A serine at the start of a helix, flanked by an aspartate and a leucine, marked the site on this target, a putative acyl carrier protein homolog from Mycoplasmatota. The binder was an antibody Fv. Nothing was tested at the bench: structures and effects on binding alike were a model's predictions.

Target sequence: MNVRDVILKELRKFSNKEISDDSNIKDLNIDSLDLLQLVVTLEKNMQISISDEELLSIKTVKDIINIINKKKN

Starting Fv, numbered sequentially along each chain: VH: EVKLEESGGGLVQPGGSMKLSCVASGFEVGDEYMNWVRQSPEKGLEWVAEIKPKKKGGGTHYAESVKGRFTISRDDSKSSVYLQMNNLRPEDTGIYYCTRFGFWAFDYWGQGTLVTVSA VL: DIVLTQSPASLAVSLGQRATISCRASESVKLHTLSFLNWFQQKPGQPPKLLIYSASYLESGVPARFSGSGSGTDFSLNIHPMEEDDIAMYFCQQIKSLPVTFGGGTKLEIK

A model of the two together, with the target as the first chain:
Amino acid sequence: MNVRDVILKELRKFSNKEISDDSNIKDLNIDSLDLLQLVVTLEKNMQISISDEELLSIKTVKDIINIINKKKN
Amino acid sequence: EVKLEESGGGLVQPGGSMKLSCVASGFEVGDEYMNWVRQSPEKGLEWVAEIKPKKKGGGTHYAESVKGRFTISRDDSKSSVYLQMNNLRPEDTGIYYCTRFGFWAFDYWGQGTLVTVSA
Amino acid sequence: DIVLTQSPASLAVSLGQRATISCRASESVKLHTLSFLNWFQQKPGQPPKLLIYSASYLESGVPARFSGSGSGTDFSLNIHPMEEDDIAMYFCQQIKSLPVTFGGGTKLEIK
């Protein structure tokens, strides 16, 4: 399963709305605690570390995808 | 543009009741953590109550000093948040702000409505 | 409840100089890697205005002369260079735990 598919799978646990790469996290009814939980889950599943600066920069689904992709390569 | 406007404050005697209203625009009140915070010269800024987004169950929390006397509520069709205040005490005197908890902080505040509890 | 202690209660600073306001929490306001400590400015007759969130991150539209630092329990707000527009009350706030609590405030004036 590629990075994008994993991220979308985790996001669907929080929102039943239609999700695209341009979707704003806040518009998906994901609050800051949900985002922290998502990040902890992604860090564990992908064996990566997401910095505070990266975490606070997240606004869209694409932002999450880009951060994870940078960590993998 | 996000705006919050409080109303309903005024003079009330101890033991009395009052209902504050907050009209929101630029966002859906049912999708956000909505809060009341009050301010007095003696106690400064005090958080009073929260109501959670509908998606998070719509639950409420209260400061210990107001628990059992105050009730926060929301009417999504009127884009409004309310604070019902019963058995008011002189120490409840202050400016009451409606405020939104954004993603990381309380990012928008109304102008406030003054509540004076005095004989 | 997490108690926030601000110091000083009042501060006078010359134009162009540095103002430093301290906030100490009675217990850590850190969750995961983030410190849930915010700073607000309040001018007479106005509601509080958010300046800094998560200890050190500037809210959109806030001038770069404002900065925040600290982690866990000890935090500072810095204003450099001091300008007339910065005359106000300043409050720290923690949002790590309910009840949300605020510092007692610091009055900032021009010397």
């Amino acid at each position: 399963m590629n990075v994008r598919d994993v991220i979308l799978k985790e996001l669907r646990k929080f929102s039943n709305k239609e999700i695209s790469d341009d979707s704003n996290i806040k518009d998906l009814n994901i609050d800051s605690l949900d985002l922290l939980q998502l990040v902890v889950t992604l860090e564990k599943n992908m064996q990566i570390s997401i910095s505070d600066e990266e975490l606070l920069s997240i606004k869209t689904v694409k932002d999450i995808i880009n951060i994870i992709n940078k960590k993998k390569n | 543009e996000v705006k919050l406007e409080e109303s309903g404050g005024g003079l009330v005697q101890p033991g009395g009741s009052m209902k504050l209203s907050c009209v929101a625009s630029g966002f859906e009140v049912g999708d956000e953590y909505m809060n009341w915070v009050r301010q007095s010269p003696e106690k400064g800024l005090e958080w009073v109550a929260e109501i959670k987004p509908k998606k998070k169950g719509g639950g409420t929390h209260y400061a210990e000093s107001v628990k059992g006397r105050f009730t926060i509520s929301r009417d999504d069709s009127k884009s409004s948040v309310y604070l019902q205040m019963n058995n008011l005490r002189p120490e409840d005197t202050g400016i009451y702000y409606c405020t939104r908890f954004g993603f990381w902080a309380f990012d928008y505040w109304g102008q406030g409505t003054l509540v004076t509890v005095s004989a | 409840d997490i108690v926030l202690t601000q110091s000083p209660a009042s501060l006078a600073v010359s134009l162009g100089q540095r103002a430093t306001i301290s906030c100490r929490a009675s217990e850590s306001v850190k969750l995961h890697t983030l410190s849930f400590l915010n700073w607000f400015q309040q001018k007479p007759g106005q509601p509080p205005k958010l300046l800094i969130y998560s200890a050190s991150y500037l809210e959109s539209g806030v001038p770069a002369r404002f900065s925040g630092s600290g982690s866990g329990t000890d935090f500072s707000l810095n204003i450099h260079p001091m300008e007339e527009d910065d005359i106000a009350m300043y409050f720290c706030q923690q949002i790590k735990s309910l009840p949300v609590t605020f510092g007692g405030g610091t009055k900032l004036e021009i010397k």

At the outset, heavy F103 and W104 of CDR-H3 lay against that serine, target S32, and nearby nonpolar side chains. Heavy E32 paired with target K26, and heavy K56 with target D31 and D34. The light chain reached target V40, D52, L55 and L56. This design served as the current lead.

Round 1 tried light S54→W/Y57→M, and the predicted effect was negative. Both original CDR-L2 residues had rested on target L56. The variant could not be placed reliably, so crowding by the much larger tryptophan was only a possible explanation.

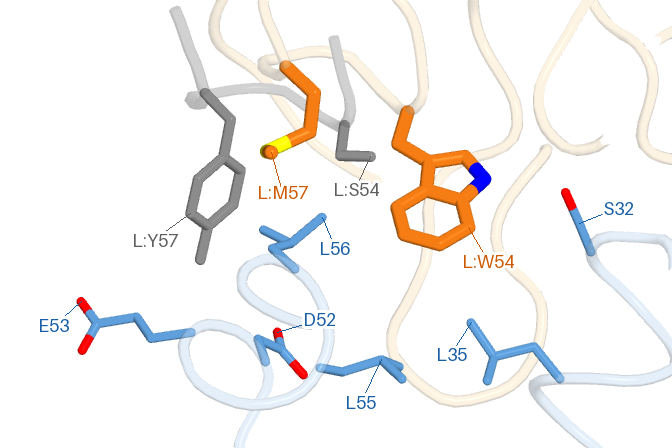
Light S54→W/Y57→M near target D52, E53 and L56, with old side chains gray, new ones orange and target residues blue. Here and below, any dashes link polar atoms that lie close in one sampled model; the text counts only contacts that most of the models share.

Heavy F103→N / light Y57→R, in round 2, also had a negative predicted effect. Heavy F103 had covered target I25, K26, I30, D31, S32 and L35. No dependable pose emerged, but a small polar amide would plausibly cover that patch poorly, and the ring against target L56 was lost as well.

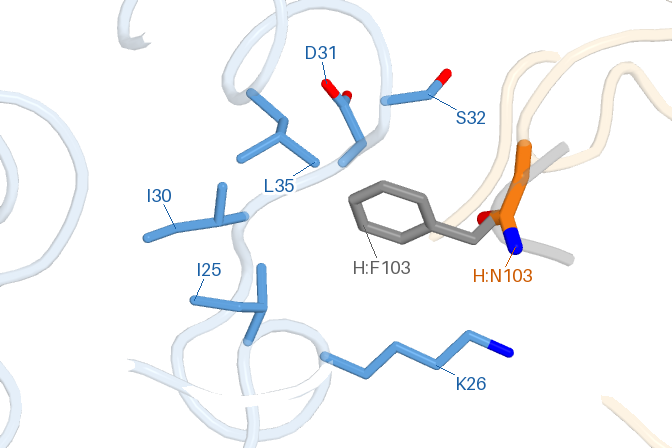
Heavy F103→N among target I25, K26, S32 and L35.

The prediction was negative for round 3, heavy K56→R/F101→Y/W104→F. Heavy W104 had spanned target S32, L35, L55 and L56, whereas heavy F101 only grazed S32. A smaller ring at heavy 104 may have left space unfilled, though the new geometry was uncertain.

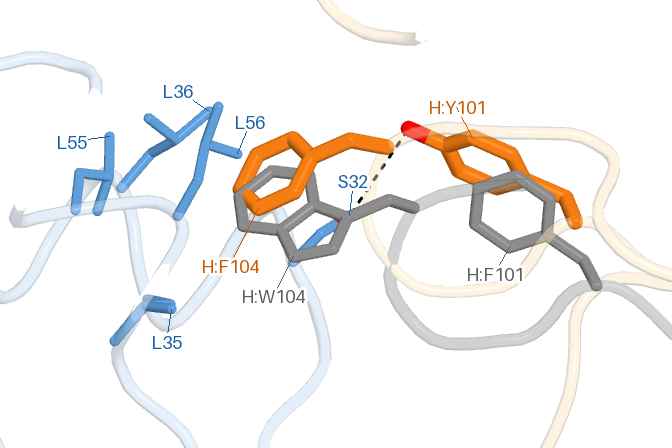
Heavy F101→Y/W104→F near target S32, L35, L55 and L56.

Round 4 combined heavy K55→Y/W104→K / light F36→H, with a negative predicted effect. Heavy K55 had leaned on target N29, and light F36 had brushed target L36. The new contacts were unresolved; one likely cost was putting a charge among the leucines where tryptophan had been.

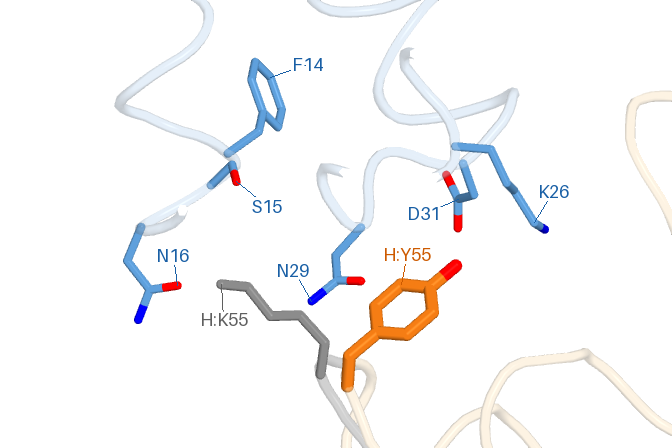
Heavy K55→Y near target F14, N16 and N29.

For heavy Y33→N/K56→R / light Y57→E in round 5, the predicted effect was again negative. Heavy Y33 had both touched and hydrogen-bonded to target D31. Asparagine may have been too short, and glutamate unwelcome near acidic target D52 and E53, but no trustworthy structure supported either idea.

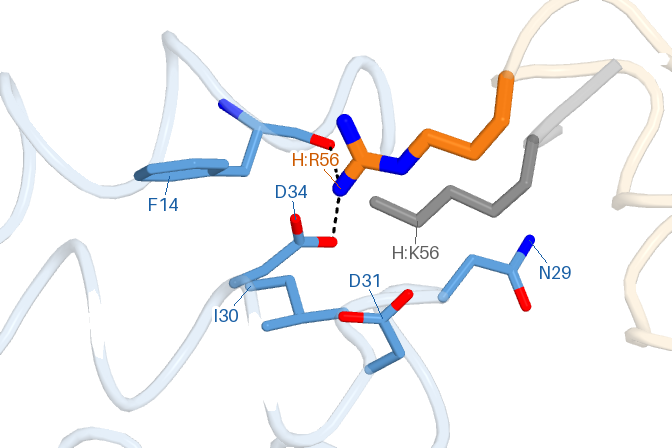
Heavy K56→R beside target D31 and D34.

Round 6, heavy K52→A/K56→R, came out about neutral in prediction, and the current lead stayed. Arginine kept the salt bridges to target D31 and D34, while heavy position 52 had no lasting contact before or after. This suggested that the other substitutions had caused the setbacks in rounds 3 and 5.

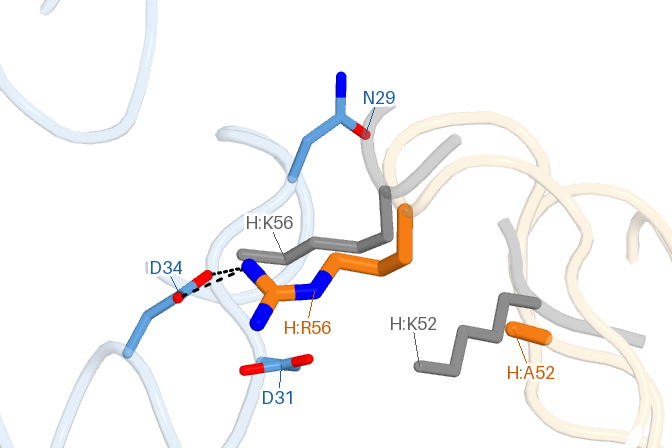
Heavy K52→A/K56→R near target N29, D31 and D34.

Heavy K56→I/W104→I / light H32→I gave round 7 a strongly negative predicted effect. Isoleucine could supply neither the lysine's salt bridges nor the tryptophan's broad face, and light H32 had lain against target V40. With no credible pose, these possible costs could not be separated.

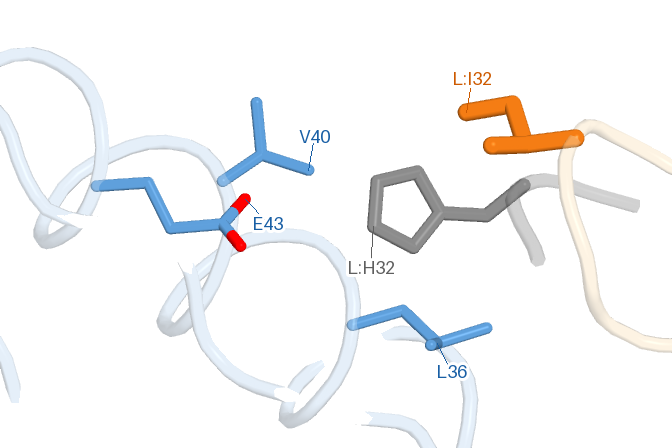
Light H32→I, overlaid on the current lead's pose, near target L36, V40 and E43.

In round 8, heavy Y33→R / light T33→N was predicted to have a negative effect. The original hydroxyl-bearing residues had hydrogen-bonded to target D31 and D52, respectively. Their replacements were also donors, so reach and geometry may have mattered, although their placement remained unclear.

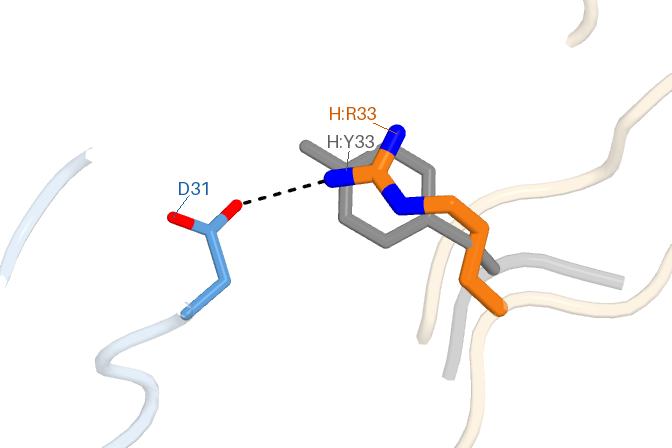
Heavy Y33→R beside target D31.

Round 9 introduced heavy G102→N/F103→W, and the prediction was negative. The glycine had just reached target K26, while the phenylalanine's backbone hydrogen-bonded to target S32. Enlarging both may have disturbed that close approach, but the model settled on no clear arrangement.

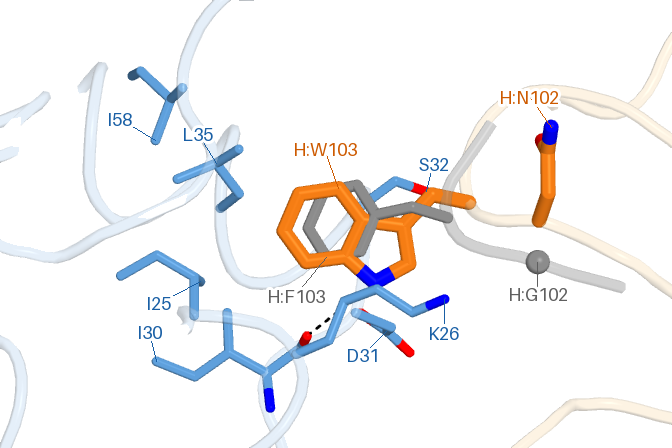
Heavy G102→N/F103→W near target I25, K26, S32 and L35.

Heavy E32→M/F101→M left the prediction essentially unchanged in round 10 and was not kept. Neither methionine held a contact, so the salt bridge to target K26 disappeared. New light-chain contacts with target L36 and E43 may have compensated, as may heavy R100 no longer sitting near the like-charged K26.

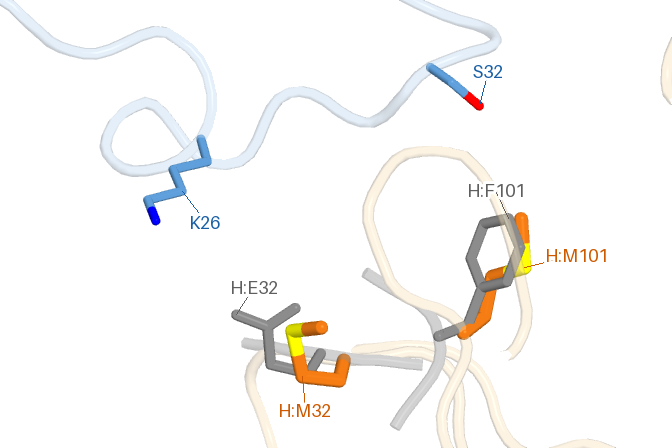
Heavy E32→M/F101→M near target K26 and S32.

Round 11, heavy W104→Y / light H32→V/S54→W, had a large negative predicted effect. The replaced residues had met a largely nonpolar surface including target L35, V40, L55 and L56. The variant's contacts could not be read. Every replacement of heavy W104 had fared poorly, though always alongside other substitutions.

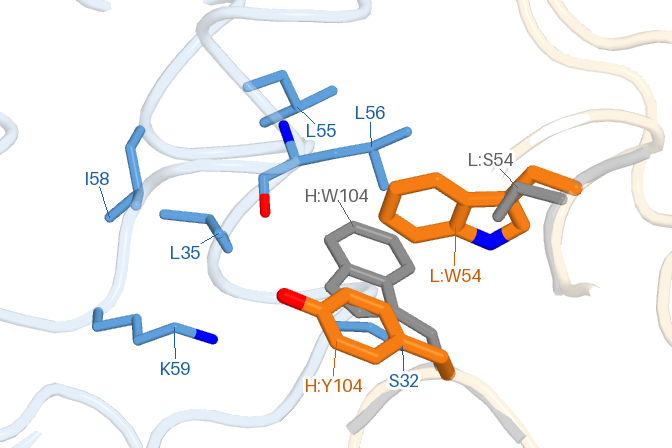
Heavy W104→Y / light S54→W, overlaid on the current lead's pose, near target L35, L55 and L56.

With heavy R100→N / light L31→V in round 12, the predicted effect was roughly neutral, leaving the starting design as the current lead. Asparagine removed a positive charge near target K26, and valine settled against target L36, which leucine had only skimmed. These seemingly helpful changes did not explain the flat result.

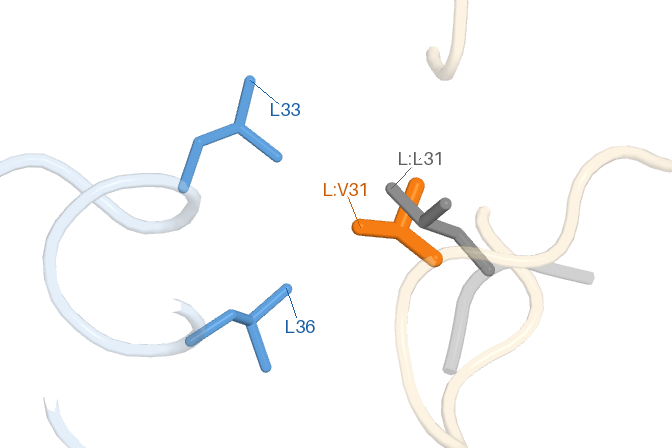
Light L31→V beside target L33 and L36.

Round 13 tried light F36→R/S54→P/Y57→F; the predicted effect was positive, and this became the current lead. Where light F36 had hardly met target L36, arginine hydrogen-bonded to target S32. Light P54 and F57 stayed against target L56, while heavy F103 lost touch with target I30. A polar partner for the serine and nonpolar cover for the leucine were both plausible gains, but neither was isolated.

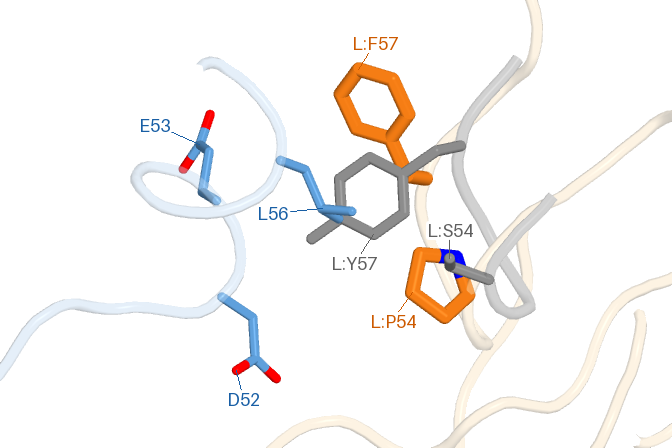
Light S54→P/Y57→F near target D52, E53 and L56.

The predicted effect of round 14, heavy K56→E / light L31→H, was strongly negative. In the current lead, heavy K56 touched target D31 and formed a salt bridge with D34, and light L31 rested on target L36. Repulsion between glutamate and the aspartates was a reasonable inference, although no reliable pose showed it.

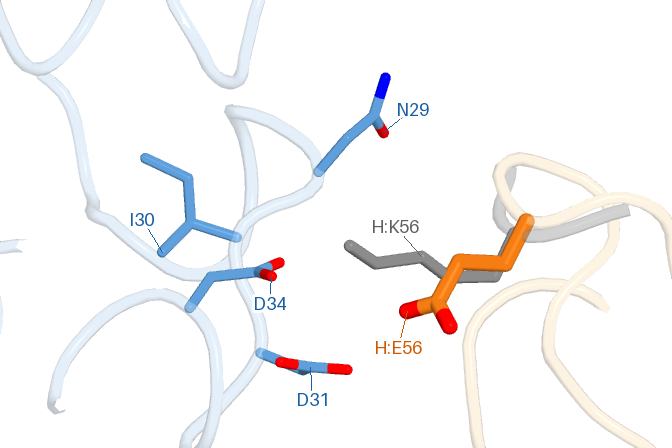
Heavy K56→E, overlaid on the current lead's pose, near target D31 and D34.

Light L31→R/S35→N followed in round 15, with a negative predicted effect. Light S35 had made no persistent contact, and the variant's position was uncertain. Since valine had been tolerated at light 31, unlike the combinations containing histidine or arginine, target L36 seemed to prefer a nonpolar neighbor.

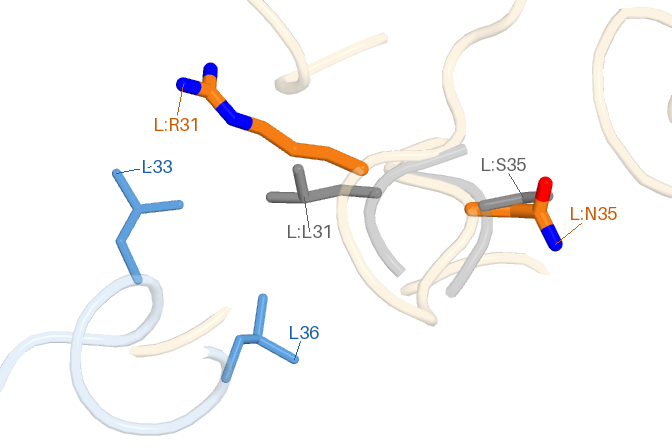
Light L31→R/S35→N near target L33 and L36.

For round 16, heavy D31→K/K55→G, the predicted effect was strongly positive, and both substitutions joined the current lead. Heavy position 31 went from no stable contact to grazing target K26. Glycine only brushed target N29, where lysine had packed, and light L34 left target L56. These contacts did not explain so large a gain; a better charge match near target D27 or a freer CDR-H2 backbone might have contributed.

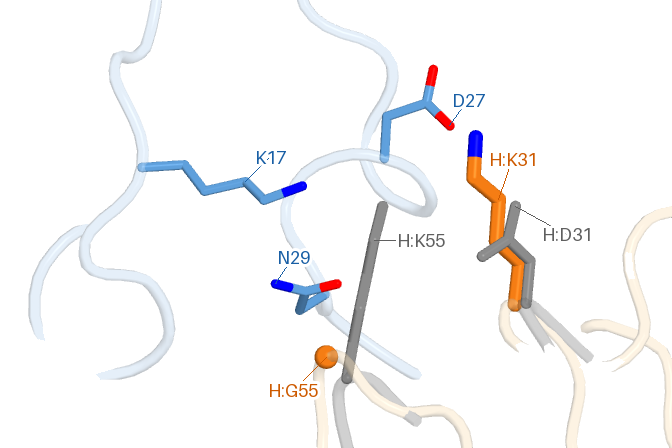
Heavy D31→K/K55→G near target K17, D27 and N29.

Round 17 brought heavy E32→D/P53→M, which had a positive predicted effect and was carried forward. The shorter acid preserved the salt bridge to target K26. Proline had made no regular contact, whereas methionine lay along target N29, I30 and D31. That added coverage may have outweighed a lost hydrogen bond from heavy K56 to the target N29 backbone, though neither substitution was tested alone.

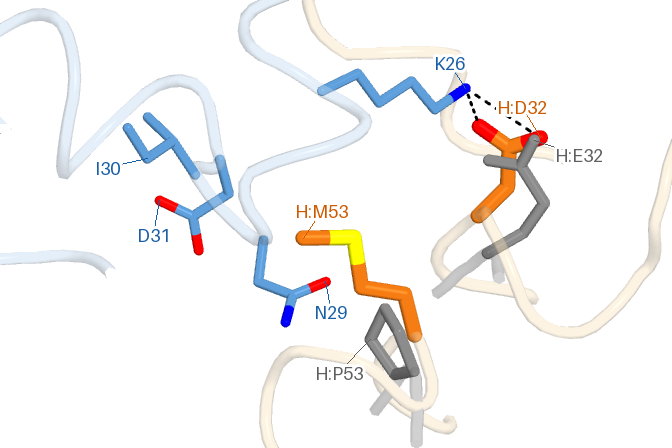
Heavy E32→D/P53→M near target K26, N29, I30 and D31.

The best design overall therefore carried heavy D31→K/E32→D/P53→M/K55→G / light F36→R/S54→P/Y57→F. Relative to the start, the predicted effect was strongly positive, and the interface was modelled with moderate confidence. In that model, heavy K31 formed a salt bridge with target D27, and light F57 touched target D52, E53 and L56.

Final Fv: VH: EVKLEESGGGLVQPGGSMKLSCVASGFEVGKDYMNWVRQSPEKGLEWVAEIKMKGKGGGTHYAESVKGRFTISRDDSKSSVYLQMNNLRPEDTGIYYCTRFGFWAFDYWGQGTLVTVSA VL: DIVLTQSPASLAVSLGQRATISCRASESVKLHTLSRLNWFQQKPGQPPKLLIYPASFLESGVPARFSGSGSGTDFSLNIHPMEEDDIAMYFCQQIKSLPVTFGGGTKLEIK

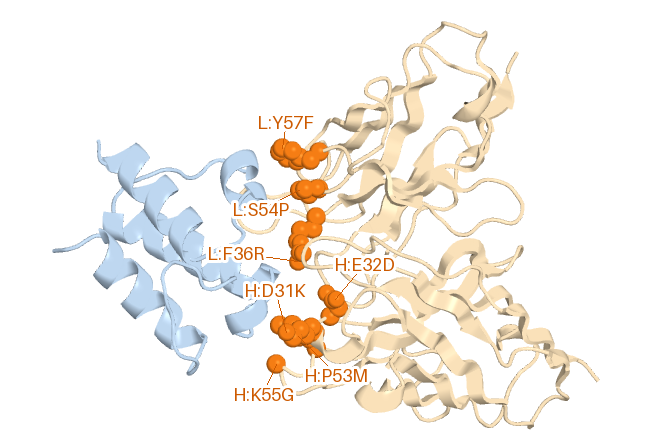
The final complex, with the target pale blue, the binder pale orange and side chains changed from the start as orange spheres.

The predictions favored an aromatic center, with heavy F103 and W104 covering target S32 and the nonpolar patch of I25, L35, L55 and L56. Around it, they favored nonpolar side chains at light 31 for target L36, at light 54 and 57 for target L56, and at heavy 53 for the target N29–D31 loop. Heavy Y33, light R36 and light T33 supplied hydrogen bonds to target D31, S32 and D52, respectively. Either lysine or arginine suited heavy 56, opposite target D34, and lysine at heavy 31 was favored together with glycine at heavy 55. An acid at heavy 32 matched target K26 but appeared dispensable. As far as combined substitutions could show, the changes to avoid were replacing the central aromatics, removing or reversing the charge at heavy 56, making light 31 polar, and putting tryptophan at light 54 or a charge at light 57.